Mutations in a minibinder against HypA

A histidine flanked by methionine and glutamate, a motif known for binding nickel in this protein family, marked one edge of the binding site. The target was the hydrogenase maturation factor HypA from a Bacteroidota bacterium, and the binder was a 65-residue miniprotein. All structures and changes in binding came from computation, and none was measured.

Target sequence: MYLILHLKQQHMHELSIAINIVEIVEDHAGGPDGSAVTEVELDIGQNSGVVLEALQFALEEAVKSSVMAAARIKINDIPAICKCLSCAHEFVPEDIITPCPKCGHLYSDNIQGGEMKIKAIRF

Starting binder: GPRVYEKGDFKFIIDRDDVLVFVLRGGRWVYIDEQRMARPFRSDAERRAFVEIAARFYKRLLAAQ

The two are predicted to dock like this:
């Protein structure tokens, strides 16, 4: 069974994010037939503010003694994409502020990479 | 009010959903981080469970630096 769940988005650090993930999965534990959780799949964007290595450490510690203790955790690292506010060119940012490679304009919208969600809980 | 927890080389000062993190270095508590939880802790048991997880996390985080 696949469920897409959005995490509460606020100024959370990797440890509080990991604990929140475990709580959400425990709220959905057992699936329709009481089956154990075998995998949790996450979408984490490059522009989410999350350091993936720190999140992985946090998850490894947070899952102990939970329904996720034996589950595989799959993390999809979603690339950041910006759209230039001047010429609408789409590009991959290199830094927090990356000038448009087409026209040099300094400001852009983040159109991808802000993801922080549970994509699936598998039983 | 704020509650104080110690585990290993770490100290946690917890007030509602806010956690201040300190590590023992050279006989002194050195501030290293702050965690904002999704919601306030509901009980002492919940805060202590968090402290167990957090102590292991920060130990690994500092060792990786």
């Amino acid at each position: 069974m696949y469920l897409i769940l959005h995490l509460k988005q606020q100024h959370m650090h990797e440890l509080s994010i990991a604990i929140n993930i475990v709580e959400i999965v425990e709220d959905h534990a057992g699936g329709p037939d009481g089956s154990a959780v075998t995998e949790v799949e996450l979408d984490i964007g490059q522009n989410s503010g999350v350091v993936l290595e720190a999140l992985q450490f946090a998850l490894e510690e947070a899952v102990k003694s939970s329904v996720m203790a034996a589950a595989r955790i799959k993390i999809n690292d979603i690339p950041a994409i910006c759209k230039c506010l001047s010429c609408a060119h789409e590009f991959v940012p290199e830094d927090i502020i990356t000038p448009c490679p087409k026209c040099g304009h300094l400001y852009s919208d983040n159109i991808q990479g802000g993801e922080m969600k549970i994509k699936a809980i598998r039983f | 009010g704020p509650r104080v927890y110690e585990k290993g080389d770490f100290k946690f000062i917890i007030d509602r959903d806010d956690v201040l993190v300190f590590v023992l270095r050279g006989g002194r508590w050195v501030y290293i981080d702050e965690q904002r939880m999704a919601r306030p802790f509901r009980s002492d048991a919940e805060r202590r469970a968090f402290v167990e997880i957090a102590a292991r996390f920060y130990k690994r985080l500092l060792a990786a630096q």

In the starting model, the binder's fourth strand and the following loop ran along target M12, H13, L15, S16 and I19. The binder helix lay across target L15, I19, F57 and A58 and reached the acidic target pair E60 and E61. Both chains had an F57 and an A54. Mutations always refer to the binder.

Mutant 1. R56S weakened predicted binding relative to the starting design. On the binder helix, R56 had rested against target E61, formed a salt bridge with it and hydrogen-bonded to its backbone, while also lying near the positive charge of target K64. The serine mutant could not be placed reliably on the target. Serine is short and neutral, so losing the hold on target E61 probably outweighed any relief from repulsion.

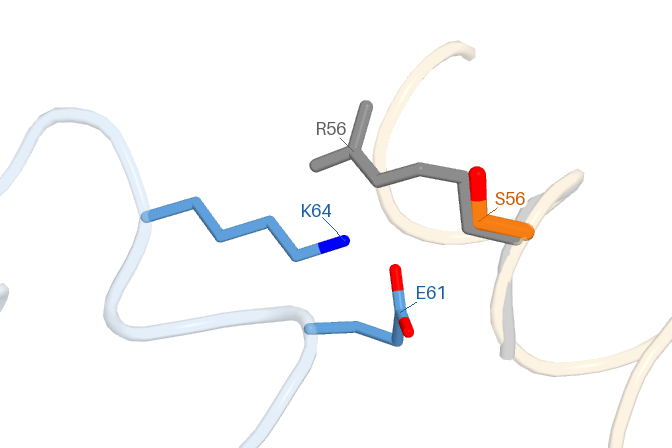
R56S beside target E61 and K64, with the old side chain in gray, the new one in orange and target residues in blue. Throughout, dashed lines are the polar contacts of just the one model drawn; the text follows the consensus of the predictions, so the two can differ.

Mutant 2. With D18E/Q35E/F57Y, predicted binding was about the same, and the starting design was kept. Binder position 18, on the third strand, made no lasting target contact with either side chain. On the fourth strand, E35 still touched target L15 but lacked the glutamine's contact with target H13 and its hydrogen bond to the backbone of target S16. On the helix, Y57 retained contacts with target L15, F57 and A58 and added E61. A gain and a loss may have cancelled.

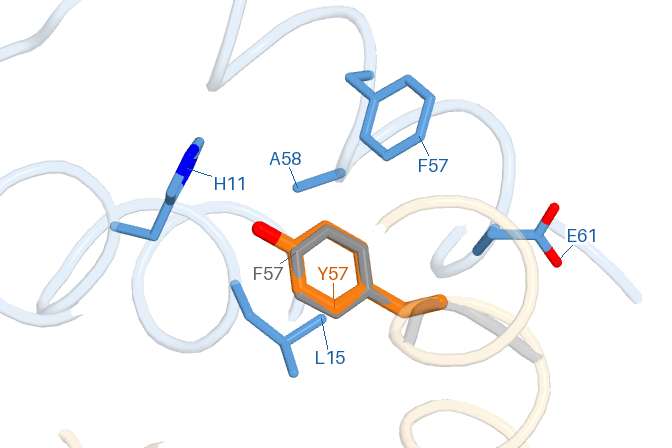
F57Y among target H11, L15, F57, A58 and E61.

Mutant 3. R36V/F50Y/F57M made predicted binding much weaker. Binder R36 had hydrogen-bonded through its backbone to target S16. On the helix, binder F50 had covered target L15 and I19, and binder F57 had met target L15, F57 and A58. No dependable arrangement of the complex emerged. Adding a hydroxyl to one ring and replacing the other with a flexible chain could have disturbed this hydrophobic patch, although the mutations were not separated.

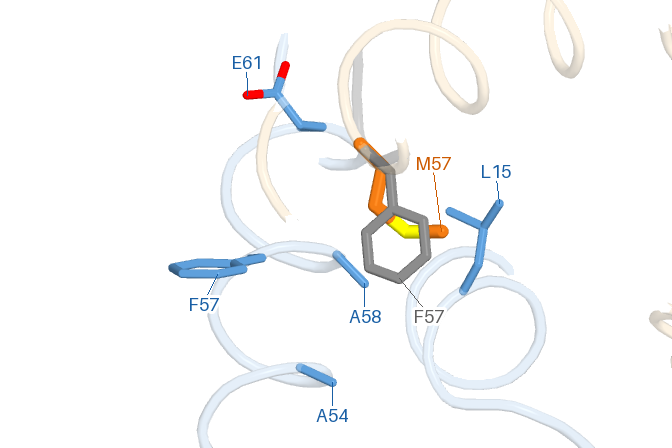
F57M with target L15, A54, F57, A58 and E61.

Mutant 4. Predicted binding was far weaker for R39A/F50W/A54F. The loop mutation removed the arginine that had formed a salt bridge with target E23. The other two enlarged neighboring helix residues: binder F50, already against target L15 and I19, and binder A54, which only grazed target L15. The mutant's position was uncertain, leaving crowding and the lost charge pair as equally plausible explanations.

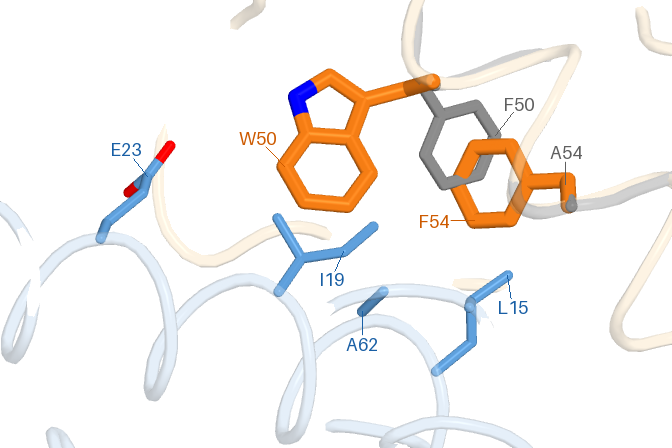
F50W and A54F near target L15, I19, E23 and A62.

Mutant 5. A38E/I53T/F57H gave much weaker predicted binding. Binder A38, in the loop, had touched target M12. Along the helix, binder I53 had leaned on target E61 and A62, and binder F57 on target L15, F57 and A58. Every replacement was more polar, and the model found no convincing fit. Polar groups are costly to bury without partners, which may explain the combined loss.

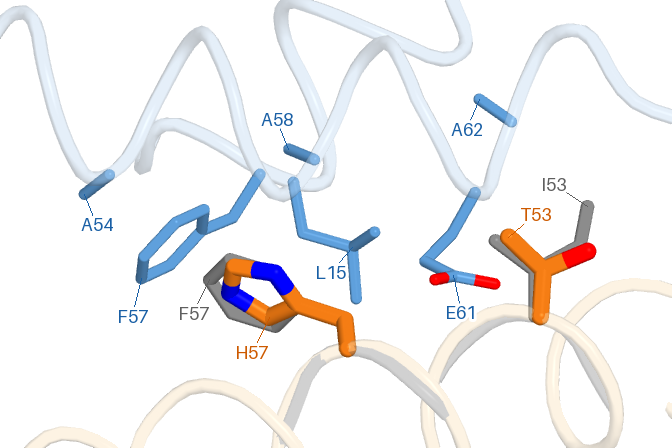
F57H and I53T facing target L15, F57, A58, E61 and A62.

Mutant 6. For E46Q, predicted binding was weaker. Binder E46, on the helix, had sat close to target E23, an apparently unfavorable meeting of negative charges. Glutamine removed the binder's charge there and formed a hydrogen bond to the same target residue. That looked like a local improvement, so the contacts did not explain the result.

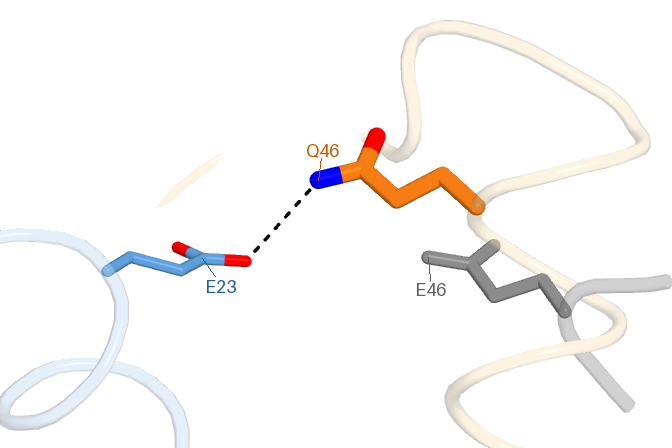
E46Q next to target E23.

Mutant 7. E34G led to weaker predicted binding. Binder E34, on the fourth strand, had made a backbone hydrogen bond to target H13, and the mutant had no well-defined placement. Glycine can in principle make the same bond, but it is flexible and a poor strand former. The side chain may therefore have helped indirectly, by keeping the strand in shape.

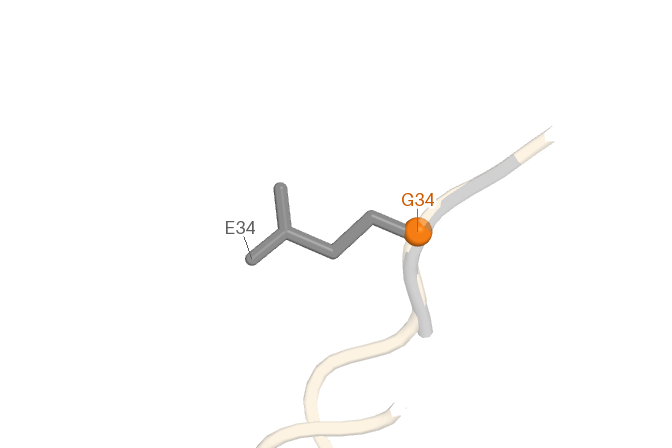
E34G on the binder, with no target residue near enough to be drawn.

Mutant 8. D33E/R36K/R60M weakened predicted binding greatly. On the fourth strand, D33 had only brushed target H13, and R36 had bonded through its backbone to target S16. Binder R60, on the helix, had lain against target F57 and E61 and formed salt bridges with target E60 and E61. The new contacts could not be trusted. Methionine cannot pair with those acids, making R60M a reasonable suspect, though it was not tested alone.

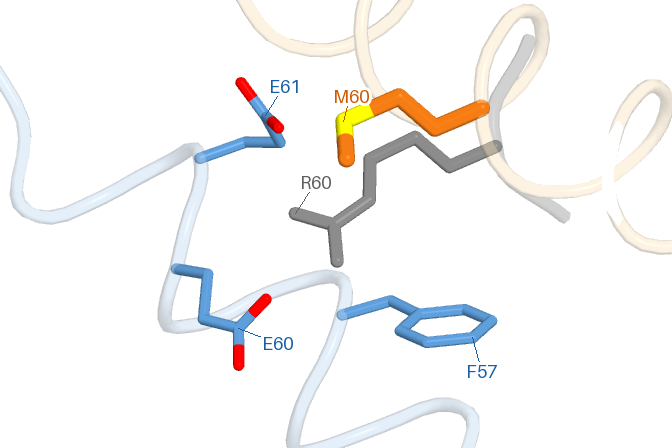
R60M beside target F57, E60 and E61.

Mutant 9. F57Y alone strengthened predicted binding, and this mutant became the best design so far. Tyrosine kept an aromatic ring against target L15, F57 and A58 and also reached target E61. Elsewhere, binder R42 gained a salt bridge with target E23 and binder R60 settled against target E60, while binder R56 lost its hydrogen bond to the backbone of target E61. A ring with a polar tip may suit this boundary between hydrophobic and charged surface. The result also suggested that D18E, Q35E or both had offset the tyrosine's benefit in mutant 2.

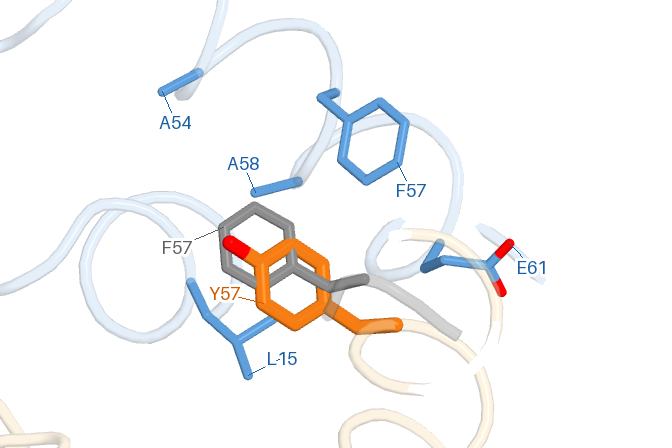
F57Y with target L15, A54, F57, A58 and E61.

Mutant 10. Added to the F57Y design, Y58T/R60K/A64L made predicted binding much weaker. All three sites were on the binder helix. Y58 had only skimmed target L15, and A64 had no persistent target contact in this design. Binder R60 had engaged target F57, E60 and E61, with salt bridges to the acids and a hydrogen bond to the phenylalanine's backbone. Without a reliable model of the mutant complex, the cause remained open. Threonine's low helix propensity and leucine's added bulk were possibilities, as was lysine's shorter reach.

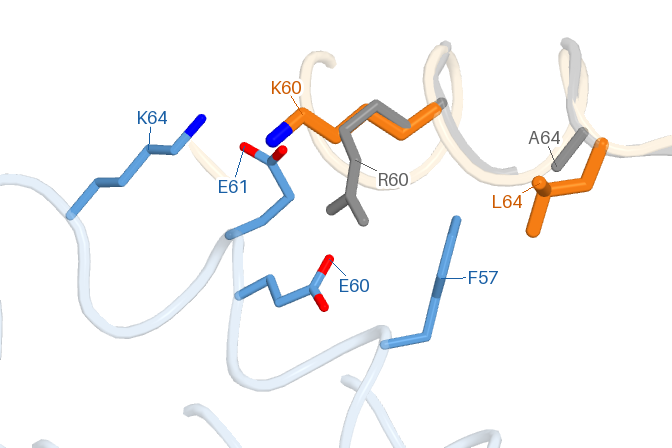
R60K and A64L near target F57, E60, E61 and K64.

Mutant 11. Far weaker predicted binding followed E34Q/F50R/I53P. Binder E34 had supplied the backbone bond to target H13, which glutamine could in principle retain. Binder F50 had covered target L15 and I19, and binder I53 had contacted target I19, E61 and A62. The mutant docked in no credible way. A charge on the hydrophobic face and a proline within the helix were both likely to be disruptive, but their shares were unknown.

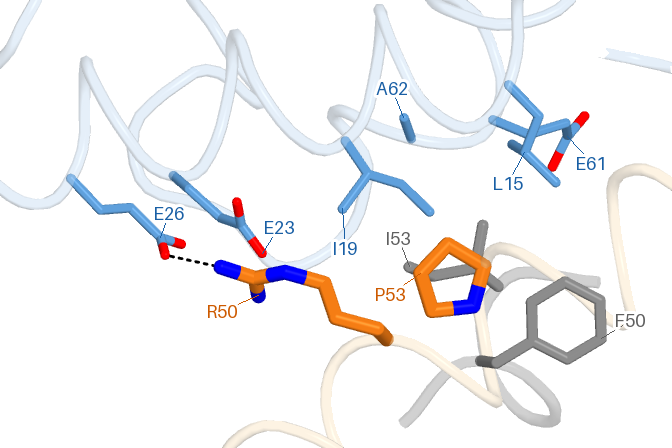
F50R and I53P with target L15, I19, E23, E61 and A62.

Mutant 12. Q35D/R42T/R60K made predicted binding much stronger, and all three mutations joined F57Y in the best design so far. On the fourth strand, Q35 had touched target H13 and L15 and hydrogen-bonded to the side chain and backbone of target S16. D35 kept those bonds, added one to the backbone of target H13, and nestled against target H13 and S16. A short carboxylate may fit well here, since backbone NH groups are often exposed where a helix begins.
In the binder loop, T42 gave up the salt bridge with target E23. Binder K60 made fewer contacts than arginine but still touched target F57 and paired with target E60 and E61. Binder R36 gained contact with target H11 and binder A64 with target F57, binder L61 shifted from target F57 to target A54, and binder Y57 lost contact with target E61. No mutation could be credited alone, but lysine's presence here suggested that R60K by itself did not explain mutant 10.

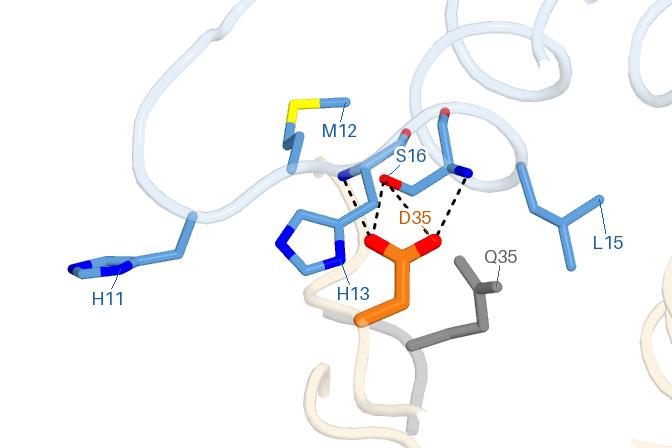
Q35D among target H11, M12, H13, L15 and S16.

Mutant 13. Against the new best design so far, A54R left predicted binding much weaker. The binder's helix alanine had made only marginal contact with target L15, and the arginine mutant could not be positioned with confidence. That light contact may have reflected a tight space beside the leucine, with little room for a long, charged side chain.

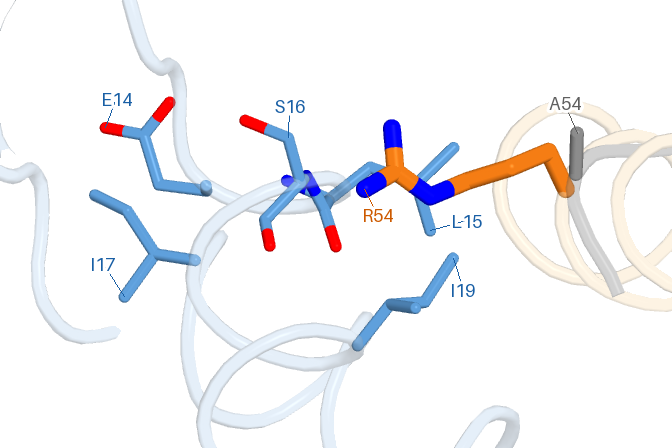
A54R near target E14, L15, S16, I17 and I19.

Mutant 14. With R36V/M37F/K60I, predicted binding became far weaker. Binder R36 had lain against target H11 and made backbone hydrogen bonds with target H11 and S16, while the adjacent loop residue M37 had rested on target S16 and I19. Binder K60 had paired with target E60 and E61. No trustworthy complex was obtained. Loss of the positive charge echoed mutant 8, but both mutants also altered binder position 36, and a rigid ring at 37 could have contributed.

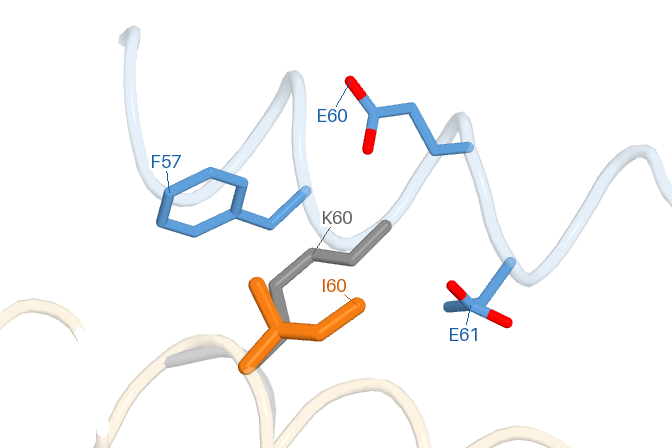
K60I beside target F57, E60 and E61.

Mutant 15. D35E/R39N/Y58L produced much weaker predicted binding. Binder D35 had hydrogen-bonded to target H13 and S16, binder R39 had paired with target E23, and binder Y58 had lightly touched target L15. The mutant's binding mode was unresolved. Glutamate kept the charge at binder position 35, but its extra length may have misplaced the carboxylate, consistent with the hydrogen bond missing in mutant 2. The other mutations could also have been responsible.

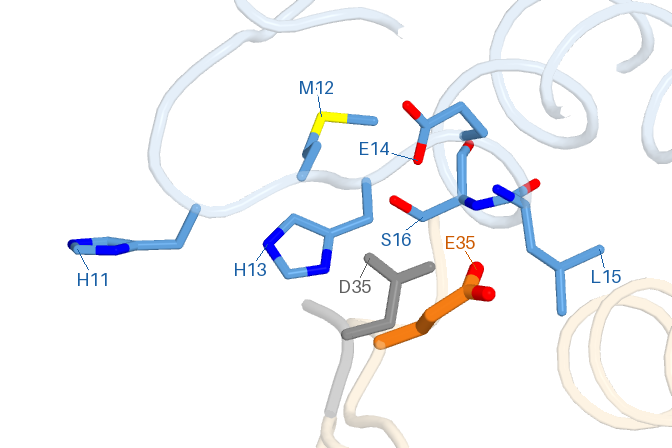
D35E alongside target H11 through S16.

Mutant 16. A54F on its own weakened predicted binding sharply. It put a large ring where the binder's alanine had just reached target L15, and no reliable placement resulted. Since arginine and phenylalanine both fared badly here, size seemed a likelier cause than charge. This mutation may also have accounted for much of the loss in mutant 4.

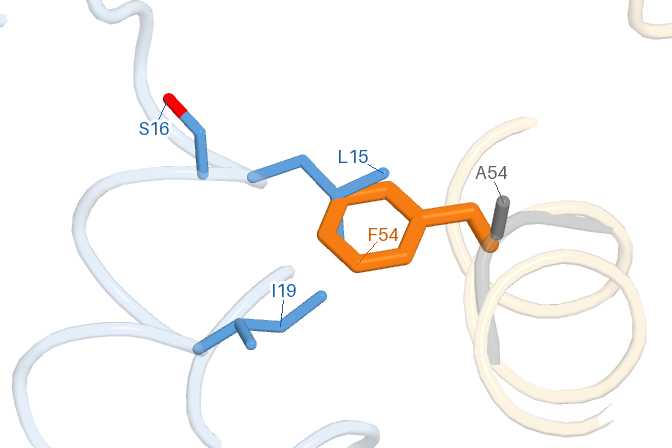
A54F near target L15, S16 and I19.

The best design overall was mutant 12, carrying Q35D/R42T/F57Y/R60K. Its interface was modelled with confidence, and its predicted binding was much stronger than that of the starting design.

Final binder: GPRVYEKGDFKFIIDRDDVLVFVLRGGRWVYIDEDRMARPFTSDAERRAFVEIAARYYKKLLAAQ

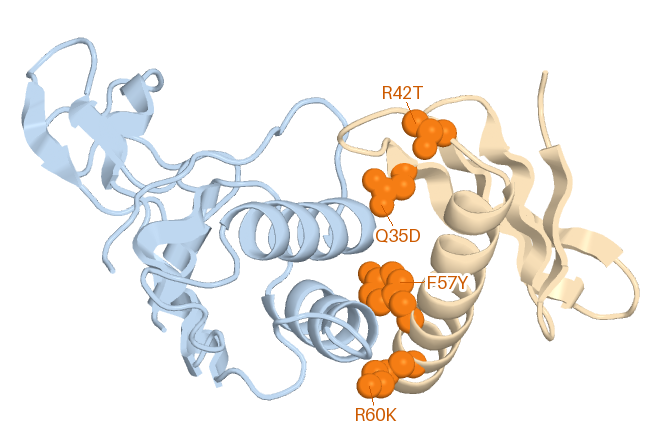
The final complex, with the target in pale blue, the binder in pale orange and the side chains of Q35D/R42T/F57Y/R60K as orange spheres.

The predictions favored a largely hydrophobic helix face over target L15, I19, F57, A58 and A62, built from binder F50, I53 and Y57, with a small alanine at binder position 54. Tyrosine at 57 was the only gain isolated by a single mutation. Along target H11 to S16, they favored a strand making backbone hydrogen bonds through binder E34 and R36, with a short hydrogen-bond acceptor, aspartate, at 35, although that residue arrived with other mutations. Around the edge, the favored design met acids with positive charges: binder R39 for target E23, binder R56 for target E61, and binder K60 for target E60 and E61.

On the binder, the predictions disfavored bulk at 54, glycine at 34, serine at 56 and, for unclear reasons, glutamine at 46. With less certainty, because the mutations came in groups, they also argued against lengthening the acid at 35, removing the positive charge at 39 or 60, giving up phenylalanine or tyrosine at 57, and putting polar residues or proline into the hydrophobic face at 50 and 53.